# Side-chain replacements in a nanobody against a helix-turn-helix protein

The target is a helix-turn-helix protein from Actinomycetes: MARPARPHPRDLTQSWPDTPSTSAVGEVARLFSLNLRAAIGERSLRAAATACELSHVTLASILDGRAWPDLETIAKLEHGLQTRLWPTA

The starting nanobody, numbered sequentially along its chain, is: QVKLQESGGGLVQPGGSLRLSCASSVPVSRLFYVGWYRQAPGKQRELVAGINSRGSTSYADSVKGRFTISRDDAKNTVFLQMNSLTTEDTAVYYCNADDIGGDGTGEYWGQGTQVTVSS

Folding the sequences together gives this model.
Amino acid sequence: MARPARPHPRDLTQSWPDTPSTSAVGEVARLFSLNLRAAIGERSLRAAATACELSHVTLASILDGRAWPDLETIAKLEHGLQTRLWPTA
Amino acid sequence: QVKLQESGGGLVQPGGSLRLSCASSVPVSRLFYVGWYRQAPGKQRELVAGINSRGSTSYADSVKGRFTISRDDAKNTVFLQMNSLTTEDTAVYYCNADDIGGDGTGEYWGQGTQVTVSS
């Protein structure tokens, strides 16, 4: 019997990504996505995805809060963009 | 689905100016990234200028100081102002957008508009 799907990160805030979440894990995901947007900077989505060795679709879903990135994906993002993305504190 | 339509191309003399428009079927403020690309015959398509959803801009070195990308949220349009044109700027110019939202996720292209710089 399939378990109900867990909520997406965007479902844990009223307006993704700018409105703070009341969920602790949701807030981590939100802040991660903001750090990711800043690290991508002025690049196109496709240029950023190439730099991280990720698909365009995968990067888009993380930015839009439709996916929870796993550890491998977080590592690819931080390595490809040469910066820490996990929020502090 | 995002639909993009370019306009404003044409024939211009060296030193002249043109303003290209890219009309979007969705609010341009929603698009993660909008870029202007160009392709001359026999050459690869190259990025000319880009603007992200927060208004930050970038330019290819070959056009810095001459071209300005901007957006008008009220008109759902992204502009490329091209000044001090040279024959090296002759190309088909394409508008491109990245949409990250749900079923709209993807890269979208316009049909292109020809810019010809000739004396």
């Amino acid at each position: 019997m399939a378990r109900p799907a867990r909520p997406h990160p965007r479902d844990l805030t009223q307006s993704w990504p700018d409105t703070p979440s009341t969920s602790a894990v949701g807030e981590v995901a939100r802040l991660f996505s903001l750090n990711l947007r800043a690290a991508i900077g002025e690049r196109s989505l496709r240029a950023a995805a190439t730099a991280c060795e990720l698909s365009h679709v995968t990067l888009a879903s993380i930015l839009d809060g439709r996916a929870w990135p796993d550890l491998e994906t977080i590592a690819k993002l931080e390595h490809g963009l040469q910066t820490r993305l996990w929020p502090t504190a | 689905q995002v639909k993009l339509q370019e306009s404003g191309g044409g024939l211009v003399q060296p030193g002249g100016s043109l303003r290209l428009s890219c009309a979007s079927s969705v609010p341009v403020s929603r698009l993660f990234y909008v870029g202007w690309y160009r392709q001359a015959p026999g050459k690869q398509r190259e990025l000319v200028a880009g603007i992200n959803s927060r208004g930050s801009t970038s330019y290819a070195d070959s056009v810095k100081g001459r071209f300005t990308i901007s957006r008008d949220d009220a008109k759902n349009t992204v502009f490329l102002q091209m000044n001090s044109l040279t024959t090296e700027d002759t190309a088909v110019y394409y508008c491109n957008a990245d949409d990250i939202g749900g079923d709209g996720t993807g890269e979208y292209w316009g049909q292109g508009t020809q810019v010809t710089v000739s004396s």

All structures and binding outcomes here are computed predictions, and none comes from an assay.

## Mutant 1: G102Y and T105Y

Both replacements lie in the binder's CDR3, where Gly102 grazes target Asp64 and Arg66, and Thr105 forms a hydrogen bond with Arg66. With G102Y and T105Y in place, predicted binding is about the same as for the parent sequence, the best design so far.

Tyr102 rests against target Arg10 and Arg66, while Tyr105 gives up the hydrogen bond and meets Val57. The new packing may simply offset the lost bond. Neither replacement is kept.

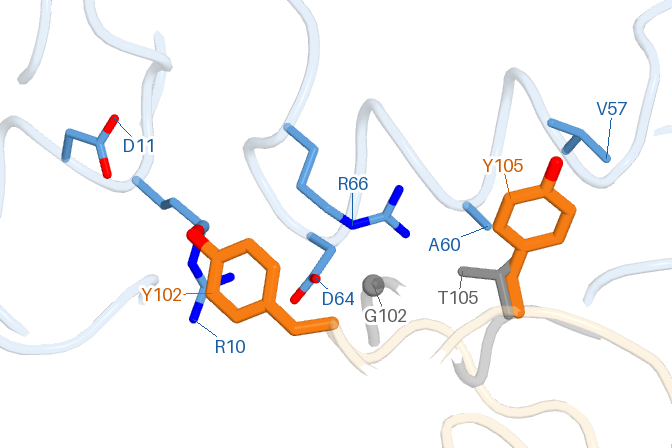
G102Y and T105Y near target Arg10, Val57, Asp64 and Arg66, with old side chains in gray, new ones in orange and target residues in blue. These views use one predicted model apiece and draw its polar contacts as dashes; some don't hold up in repeat predictions, and the text doesn't count them.

## Mutant 2: F32V and S58Y

Phe32 in CDR1 sits against the target's Ile40, Leu45 and Leu63, and Ser58 in CDR2 touches target Glu42. F32V and S58Y, applied together, yield a far looser binder in the prediction.

The mutant has no reliable placement on the target. Valine is probably too short to cover the hydrophobic patch as the phenyl ring does, although Tyr58 may also be responsible. The parent sequence stands.

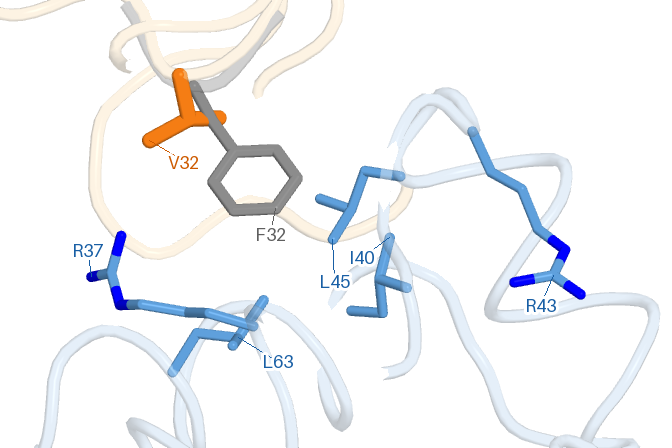
F32V overlaid on the parent's pose, near target Ile40, Leu45 and Leu63.

## Mutant 3: D98I and G102R

In CDR3, Asp98 lies against target Leu45 and hydrogen-bonds to its backbone, while Gly102 only brushes Asp64 and Arg66. What happens to predicted binding with D98I and G102R is that it falls steeply.

No dependable complex emerges. Isoleucine has no side-chain oxygen to accept the hydrogen bond, and Arg102 could be repelled by target Arg66. The two effects cannot be separated, and both replacements are dropped.

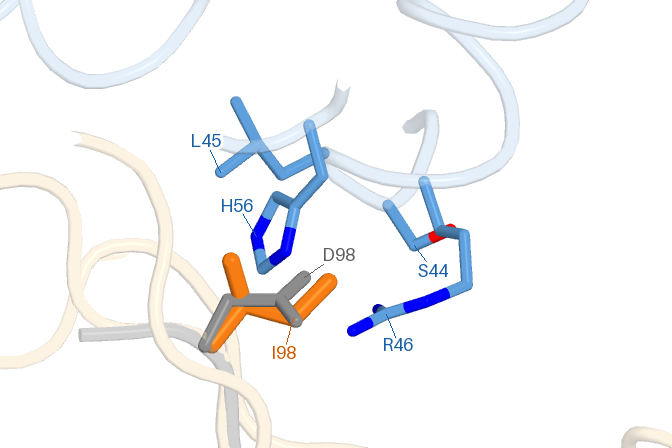
D98I superimposed on the parent's pose, beside target Ser44, Leu45 and Arg46.

## Mutant 4: S53F and S58N

Two CDR2 serines change: Ser53, which hardly reaches the helical target residue Arg37, and Ser58, which touches target Glu42. The S53F/S58N mutant is predicted to be a stronger binder than the parent sequence.

Phe53 now lies against Arg37, and Asn58 keeps the contact with Glu42. An aromatic ring suits arginine's long chain and flat, charged tip, so Phe53 is a plausible source of the gain, though it is not tested alone. This mutant becomes the parent sequence.

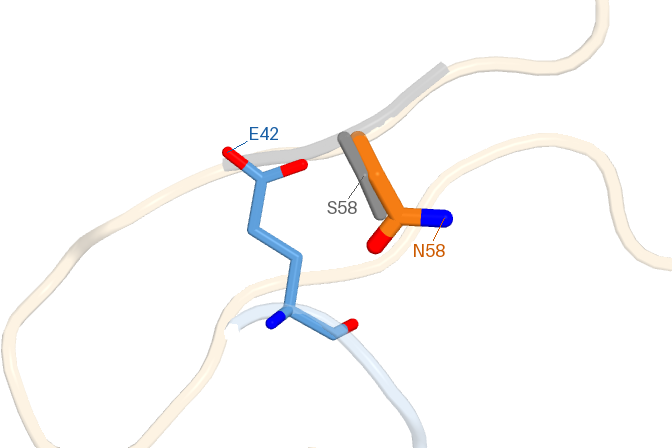
S58N next to target Glu42.

## Mutant 5: R54S and I100K

Arg54 in CDR2 skims target Leu34, Arg37 and Ala38. Ile100 in CDR3 nestles against target Ala60, Leu63 and Asp64, and its backbone hydrogen-bonds to Arg66. Due to R54S and I100K, the modelled interaction is severely undermined.

The binding geometry becomes uncertain. Lysine would bring a charge onto a partly hydrophobic helix face near Arg66, which seems costlier than losing the faint contacts of Arg54. The parent sequence is retained.

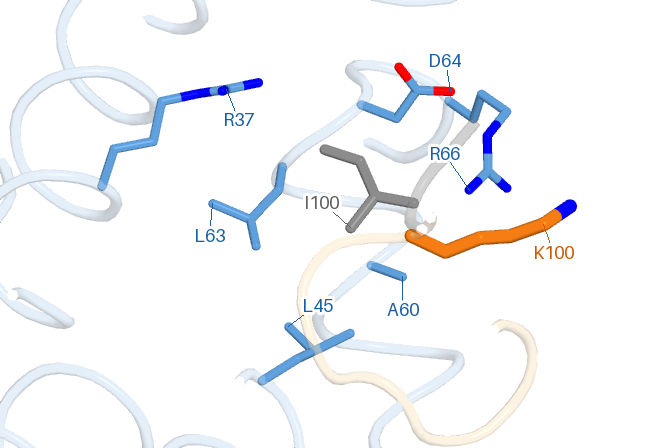
I100K placed on the parent's pose, among target Leu45, Ala60, Leu63, Asp64 and Arg66.

## Mutant 6: Y33R and G101Y

Tyr33 in CDR1 leans on the target's loop residues Arg43 and Ser44, and Gly101 in CDR3 just reaches target Asp64. In terms of predicted binding, Y33R and G101Y make the binder superior to the parent sequence.

Arg33 keeps the loop contacts and adds a hydrogen bond to the backbone of target Glu42, while Tyr101 settles against Asp64. Elsewhere in the binder, Ser56 gains packing and a hydrogen bond with Glu42, Thr105 bonds to Arg66, and Glu107 loses its packing against Arg46. Arginine's long reach and hydrogen-bond donors probably suit the exposed loop backbone, but the gain belongs to the pair. Both replacements are carried forward.

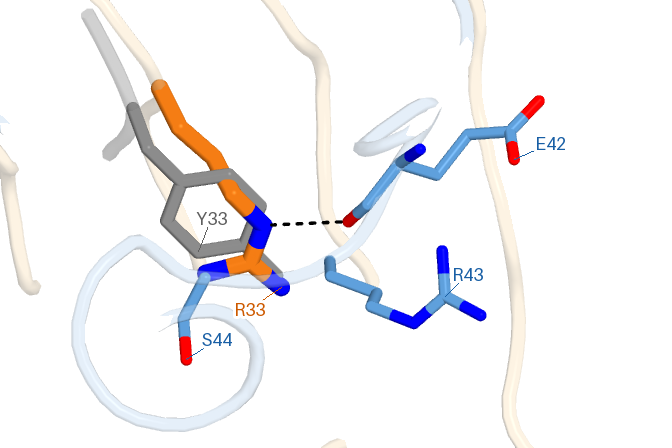
Y33R beside target Glu42, Arg43 and Ser44.

## Mutant 7: T57V and I100K

Thr57 in CDR2 has only glancing contact with target Glu42. Ile100 meets target Leu45, Ala60, Leu63 and Asp64, with its backbone bonded to Arg66. With T57V and I100K in place, binding is predicted to be far weaker than for the parent sequence.

The model finds no convincing pose. Lys100 has now accompanied a large loss with two different partners, which suggests that this position needs a nonpolar side chain. Neither replacement is adopted.

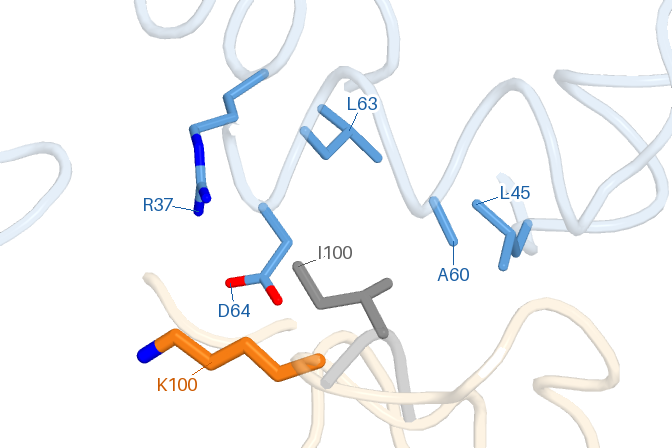
I100K overlaid on the parent's pose, facing target Leu45, Ala60, Leu63 and Asp64.

## Mutant 8: R33Y and T57H

Binder Arg33 hydrogen-bonds to the backbone of target Glu42 and touches Arg43 and Ser44, while Thr57 grazes Glu42. R33Y and T57H, applied to this binder, are expected to loosen its hold on the target.

Tyr33 keeps the packing but not the hydrogen bond, and His57 remains marginal. Binder Ser56 loses its grip on Glu42, a loss apparently not repaid by added packing of Phe32 on target Leu45 and Glu107 on target Arg46. This largely mirrors mutant 6 and supports arginine at position 33, so the parent sequence stays.

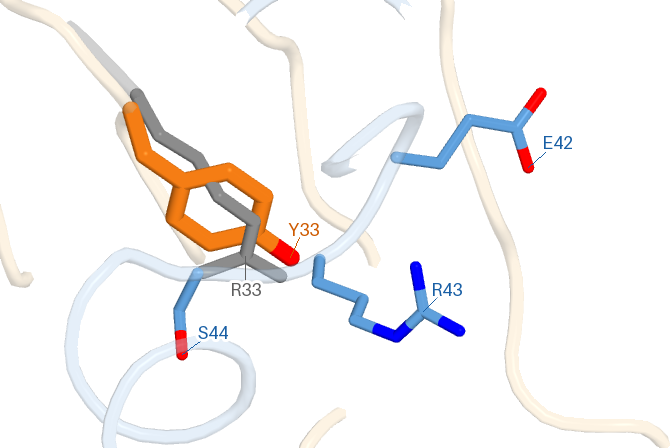
R33Y alongside target Glu42, Arg43 and Ser44.

## Mutant 9: N52R and G102I

Asn52 in CDR2 hydrogen-bonds to the backbone of target Gly41, and Gly102 in CDR3 lightly touches target Asp64 and Arg66. Under N52R and G102I, computed binding goes down sharply.

Arg52 only skims Gly41 and Glu42, and binder Arg33 and Ser56 lose their hydrogen bonds to Glu42. Ile102 meets Arg66, and binder Arg54 forms a salt bridge with target Asp18, yet these do not compensate. Arginine may be too long to preserve the close fit along the target loop. The mutant is discarded.

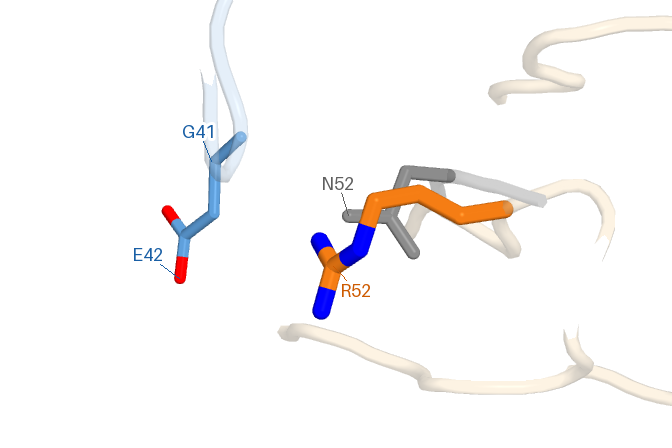
N52R near target Gly41 and Glu42.

## Mutant 10: N52L and Y101G

Here the replacements remove binder Asn52, bonded to the backbone of target Gly41, and Tyr101, which rests on target Asp64. The N52L/Y101G mutant is predicted to be a much weaker binder than the parent sequence.

Leu52 scarcely meets Gly41, and Gly101 only brushes Asp64 and Arg66. Again Arg33 and Ser56 lose their bonds to Glu42, and the bridge from Arg54 to target Asp18 appears. Leucine is near asparagine in size but nonpolar, so the repeated pattern suggests that the Gly41 bond positions the neighbouring contacts. The parent sequence is unchanged.

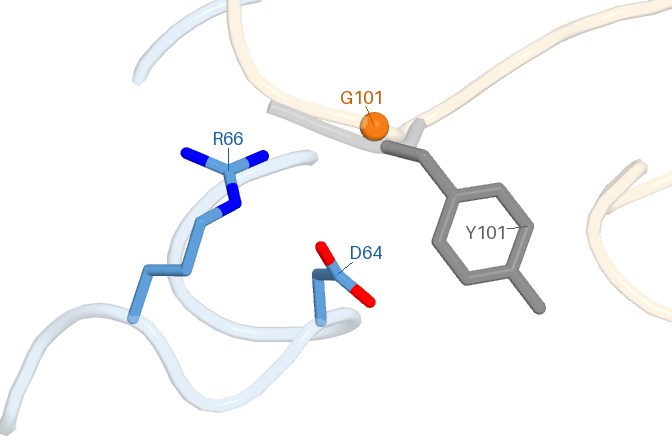
Y101G near target Asp64 and Arg66.

## Mutant 11: N52T and D98T

Binder Asn52 and Asp98 hydrogen-bond to the target backbone, at Gly41 and Leu45 respectively. Due to N52T and D98T, the predicted interaction is greatly weakened.

No trustworthy pose results. Threonine is polar, but its hydroxyl sits closer to the main chain than an amide or carboxylate does and may fall short at either site. Both replacements are set aside.

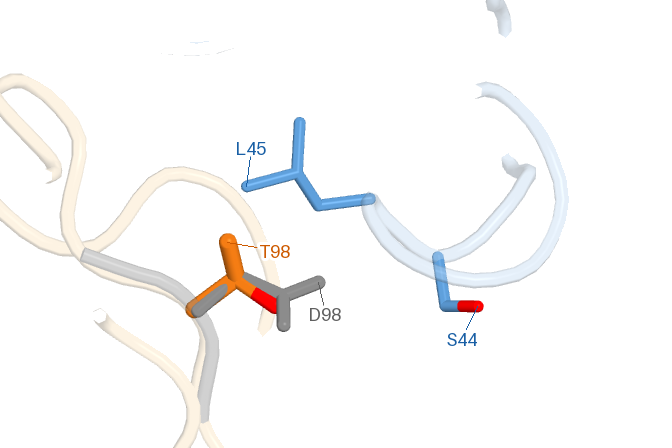
D98T superimposed on the parent's pose, next to target Ser44 and Leu45.

## Mutant 12: F32Y and R54W

Phe32 in CDR1 contacts target Ile40 and Leu63, whereas Arg54 in CDR2 just grazes target Leu34. In terms of expected binding, F32Y and R54W make the binder far inferior to the parent sequence.

The mutant cannot be placed with confidence. Tyrosine may push a hydroxyl into the hydrophobic patch, which together with mutant 2 would imply a close fit for phenylalanine. The bulky Trp54 is an alternative explanation. Neither is kept.

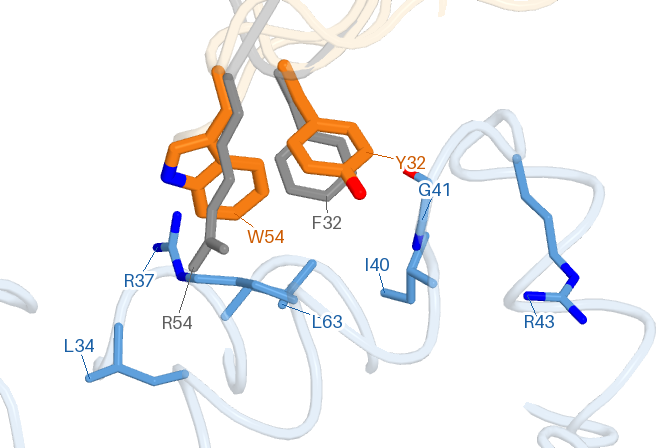
F32Y and R54W overlaid on the parent's pose, near target Leu34, Arg37, Ile40 and Leu63.

## Mutant 13: R54S and G104D

Binder Arg54 has slight contact with target Leu34, and Gly104 in CDR3 has no consistent partner. With R54S and G104D in place, predicted binding is stronger than for the parent sequence.

Neither new residue touches the target steadily, so contacts do not explain the gain. Both replacements make the binder more negative, which might suit an arginine-rich site. Ser54 is evidently tolerated here, further implicating Lys100 in mutant 5. This mutant becomes the parent sequence.

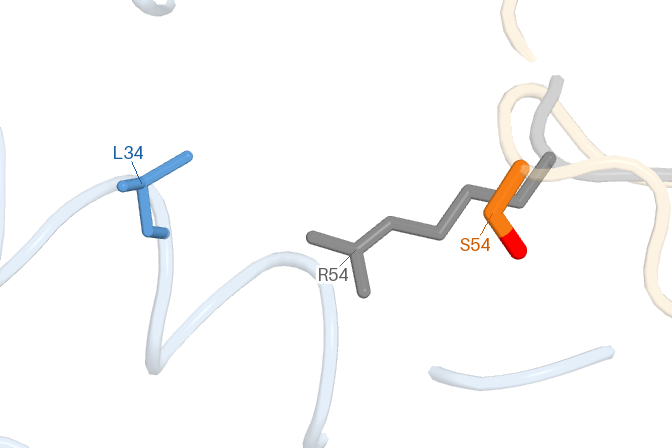
R54S near target Leu34.

## Mutant 14: S56I and D98L

Ser56 in CDR2 lies against target Glu42, and Asp98 in CDR3 touches target Leu45 and bonds to its backbone. S56I and D98L together yield a much looser binder in the model.

No well-defined complex forms. Leucine approximates aspartate's shape but cannot make its hydrogen bond, and Ile56 would set a nonpolar group beside a charged one. Either could contribute, and the parent sequence is retained.

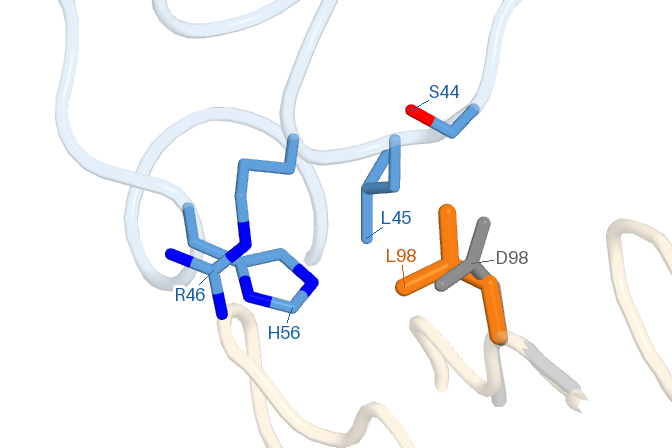
D98L placed on the parent's pose, beside target Ser44, Leu45 and Arg46.

## Mutant 15: D98E and Y101W

Within CDR3, Asp98 holds the backbone of target Leu45, while Tyr101 now only skims target Asp64. With D98E and Y101W, predicted binding drops a long way.

The pose is again unresolved. Glutamate keeps the charge but is longer by a methylene group. Trp101 may share the blame, but the losses with isoleucine, threonine, leucine and glutamate suggest that position 98 needs both the carboxylate and its exact reach. The mutant is dropped.

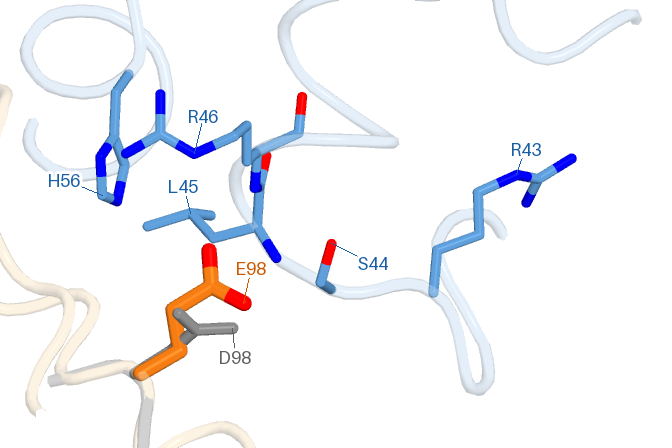
D98E overlaid on the parent's pose, near target Ser44, Leu45 and Arg46.

## Mutant 16: R33L and G102S

Binder Arg33 bonds to the backbone of target Glu42 and touches Ser44, and the backbone of Gly102 now hydrogen-bonds to target Asp64. The R33L/G102S mutant is computed to bind far more weakly than the parent sequence.

It has no reliable pose. Leucine offers neither arginine's hydrogen bond nor tyrosine's broad ring to the polar loop, and Ser102 might alter the local backbone shape. Neither replacement is carried forward.

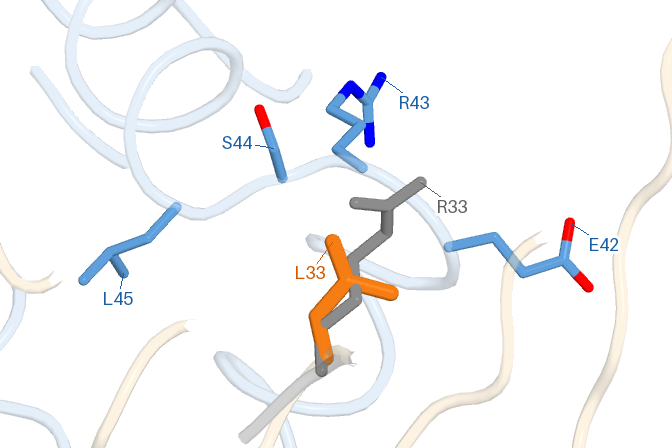
R33L superimposed on the parent's pose, by target Glu42, Arg43 and Ser44.

## Mutant 17: N52R and E107D

Asn52 in CDR2 bonds to the backbone of target Gly41, and Glu107 in CDR3 forms a salt bridge with target Arg46. Due to N52R and E107D, the predicted interaction is badly undermined.

The binder's position is left in doubt. Arg52 also accompanies the large loss in mutant 9 and is the likelier cause, though the shorter Asp107 may struggle to reach Arg46. The parent sequence stands.

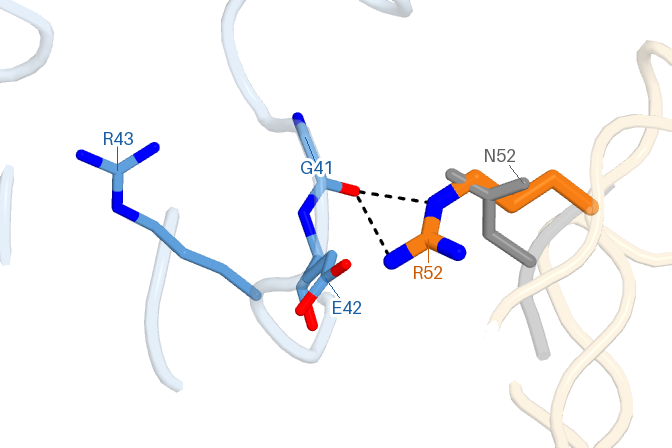
N52R beside target Gly41, Glu42 and Arg43.

## The best design and what the target favors

The best design is mutant 13, which carries Y33R, S53F, R54S, S58N, G101Y and G104D. It has a confidently modelled interface and is predicted to bind far better than the starting nanobody.

Its sequence is: QVKLQESGGGLVQPGGSLRLSCASSVPVSRLFRVGWYRQAPGKQRELVAGINFSGSTNYADSVKGRFTISRDDAKNTVFLQMNSLTTEDTAVYYCNADDIYGDDTGEYWGQGTQVTVSS

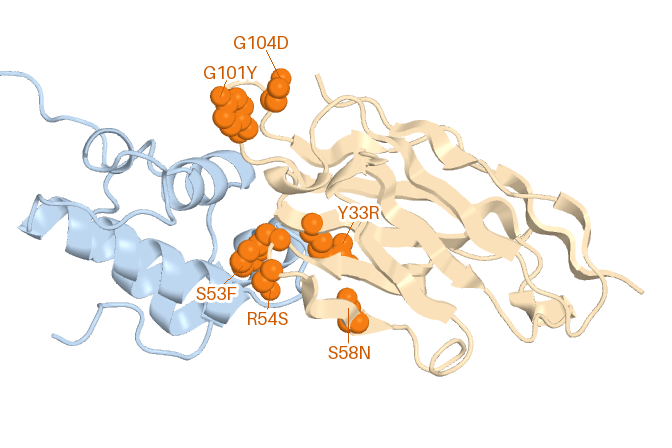
The whole final complex, with the target in pale blue, the binder in pale orange and side chains that differ from the start as orange spheres.

Because the replacements come in pairs, preferences at single positions are inferences. The predictions favor a nonpolar core, with binder Phe32 and Ile100 covering the target patch of Ile40, Leu45, Ala60 and Leu63. Beside it, they favor polar side chains of the right length to reach the target backbone: Asn52 for Gly41, Arg33 for Glu42 and Asp98 for Leu45.

Around the rim, they favor aromatic Phe53 against target Arg37, small polar Ser56 and Asn58 beside Glu42, and acidic Glu107 opposite Arg46. Thr105 bonds to target Arg66 and the Gly102 backbone to Asp64, although tyrosines at both positions are tolerated in the starting design.

The changes to avoid are a charge at position 100, a smaller or more polar residue at 32, leucine at 33, and any of the tested substitutes for Asn52 or Asp98, even similar ones. The predicted gains come from improving lightly engaged positions and adding hydrogen bonds to the target loop while the core and existing backbone bonds stay intact.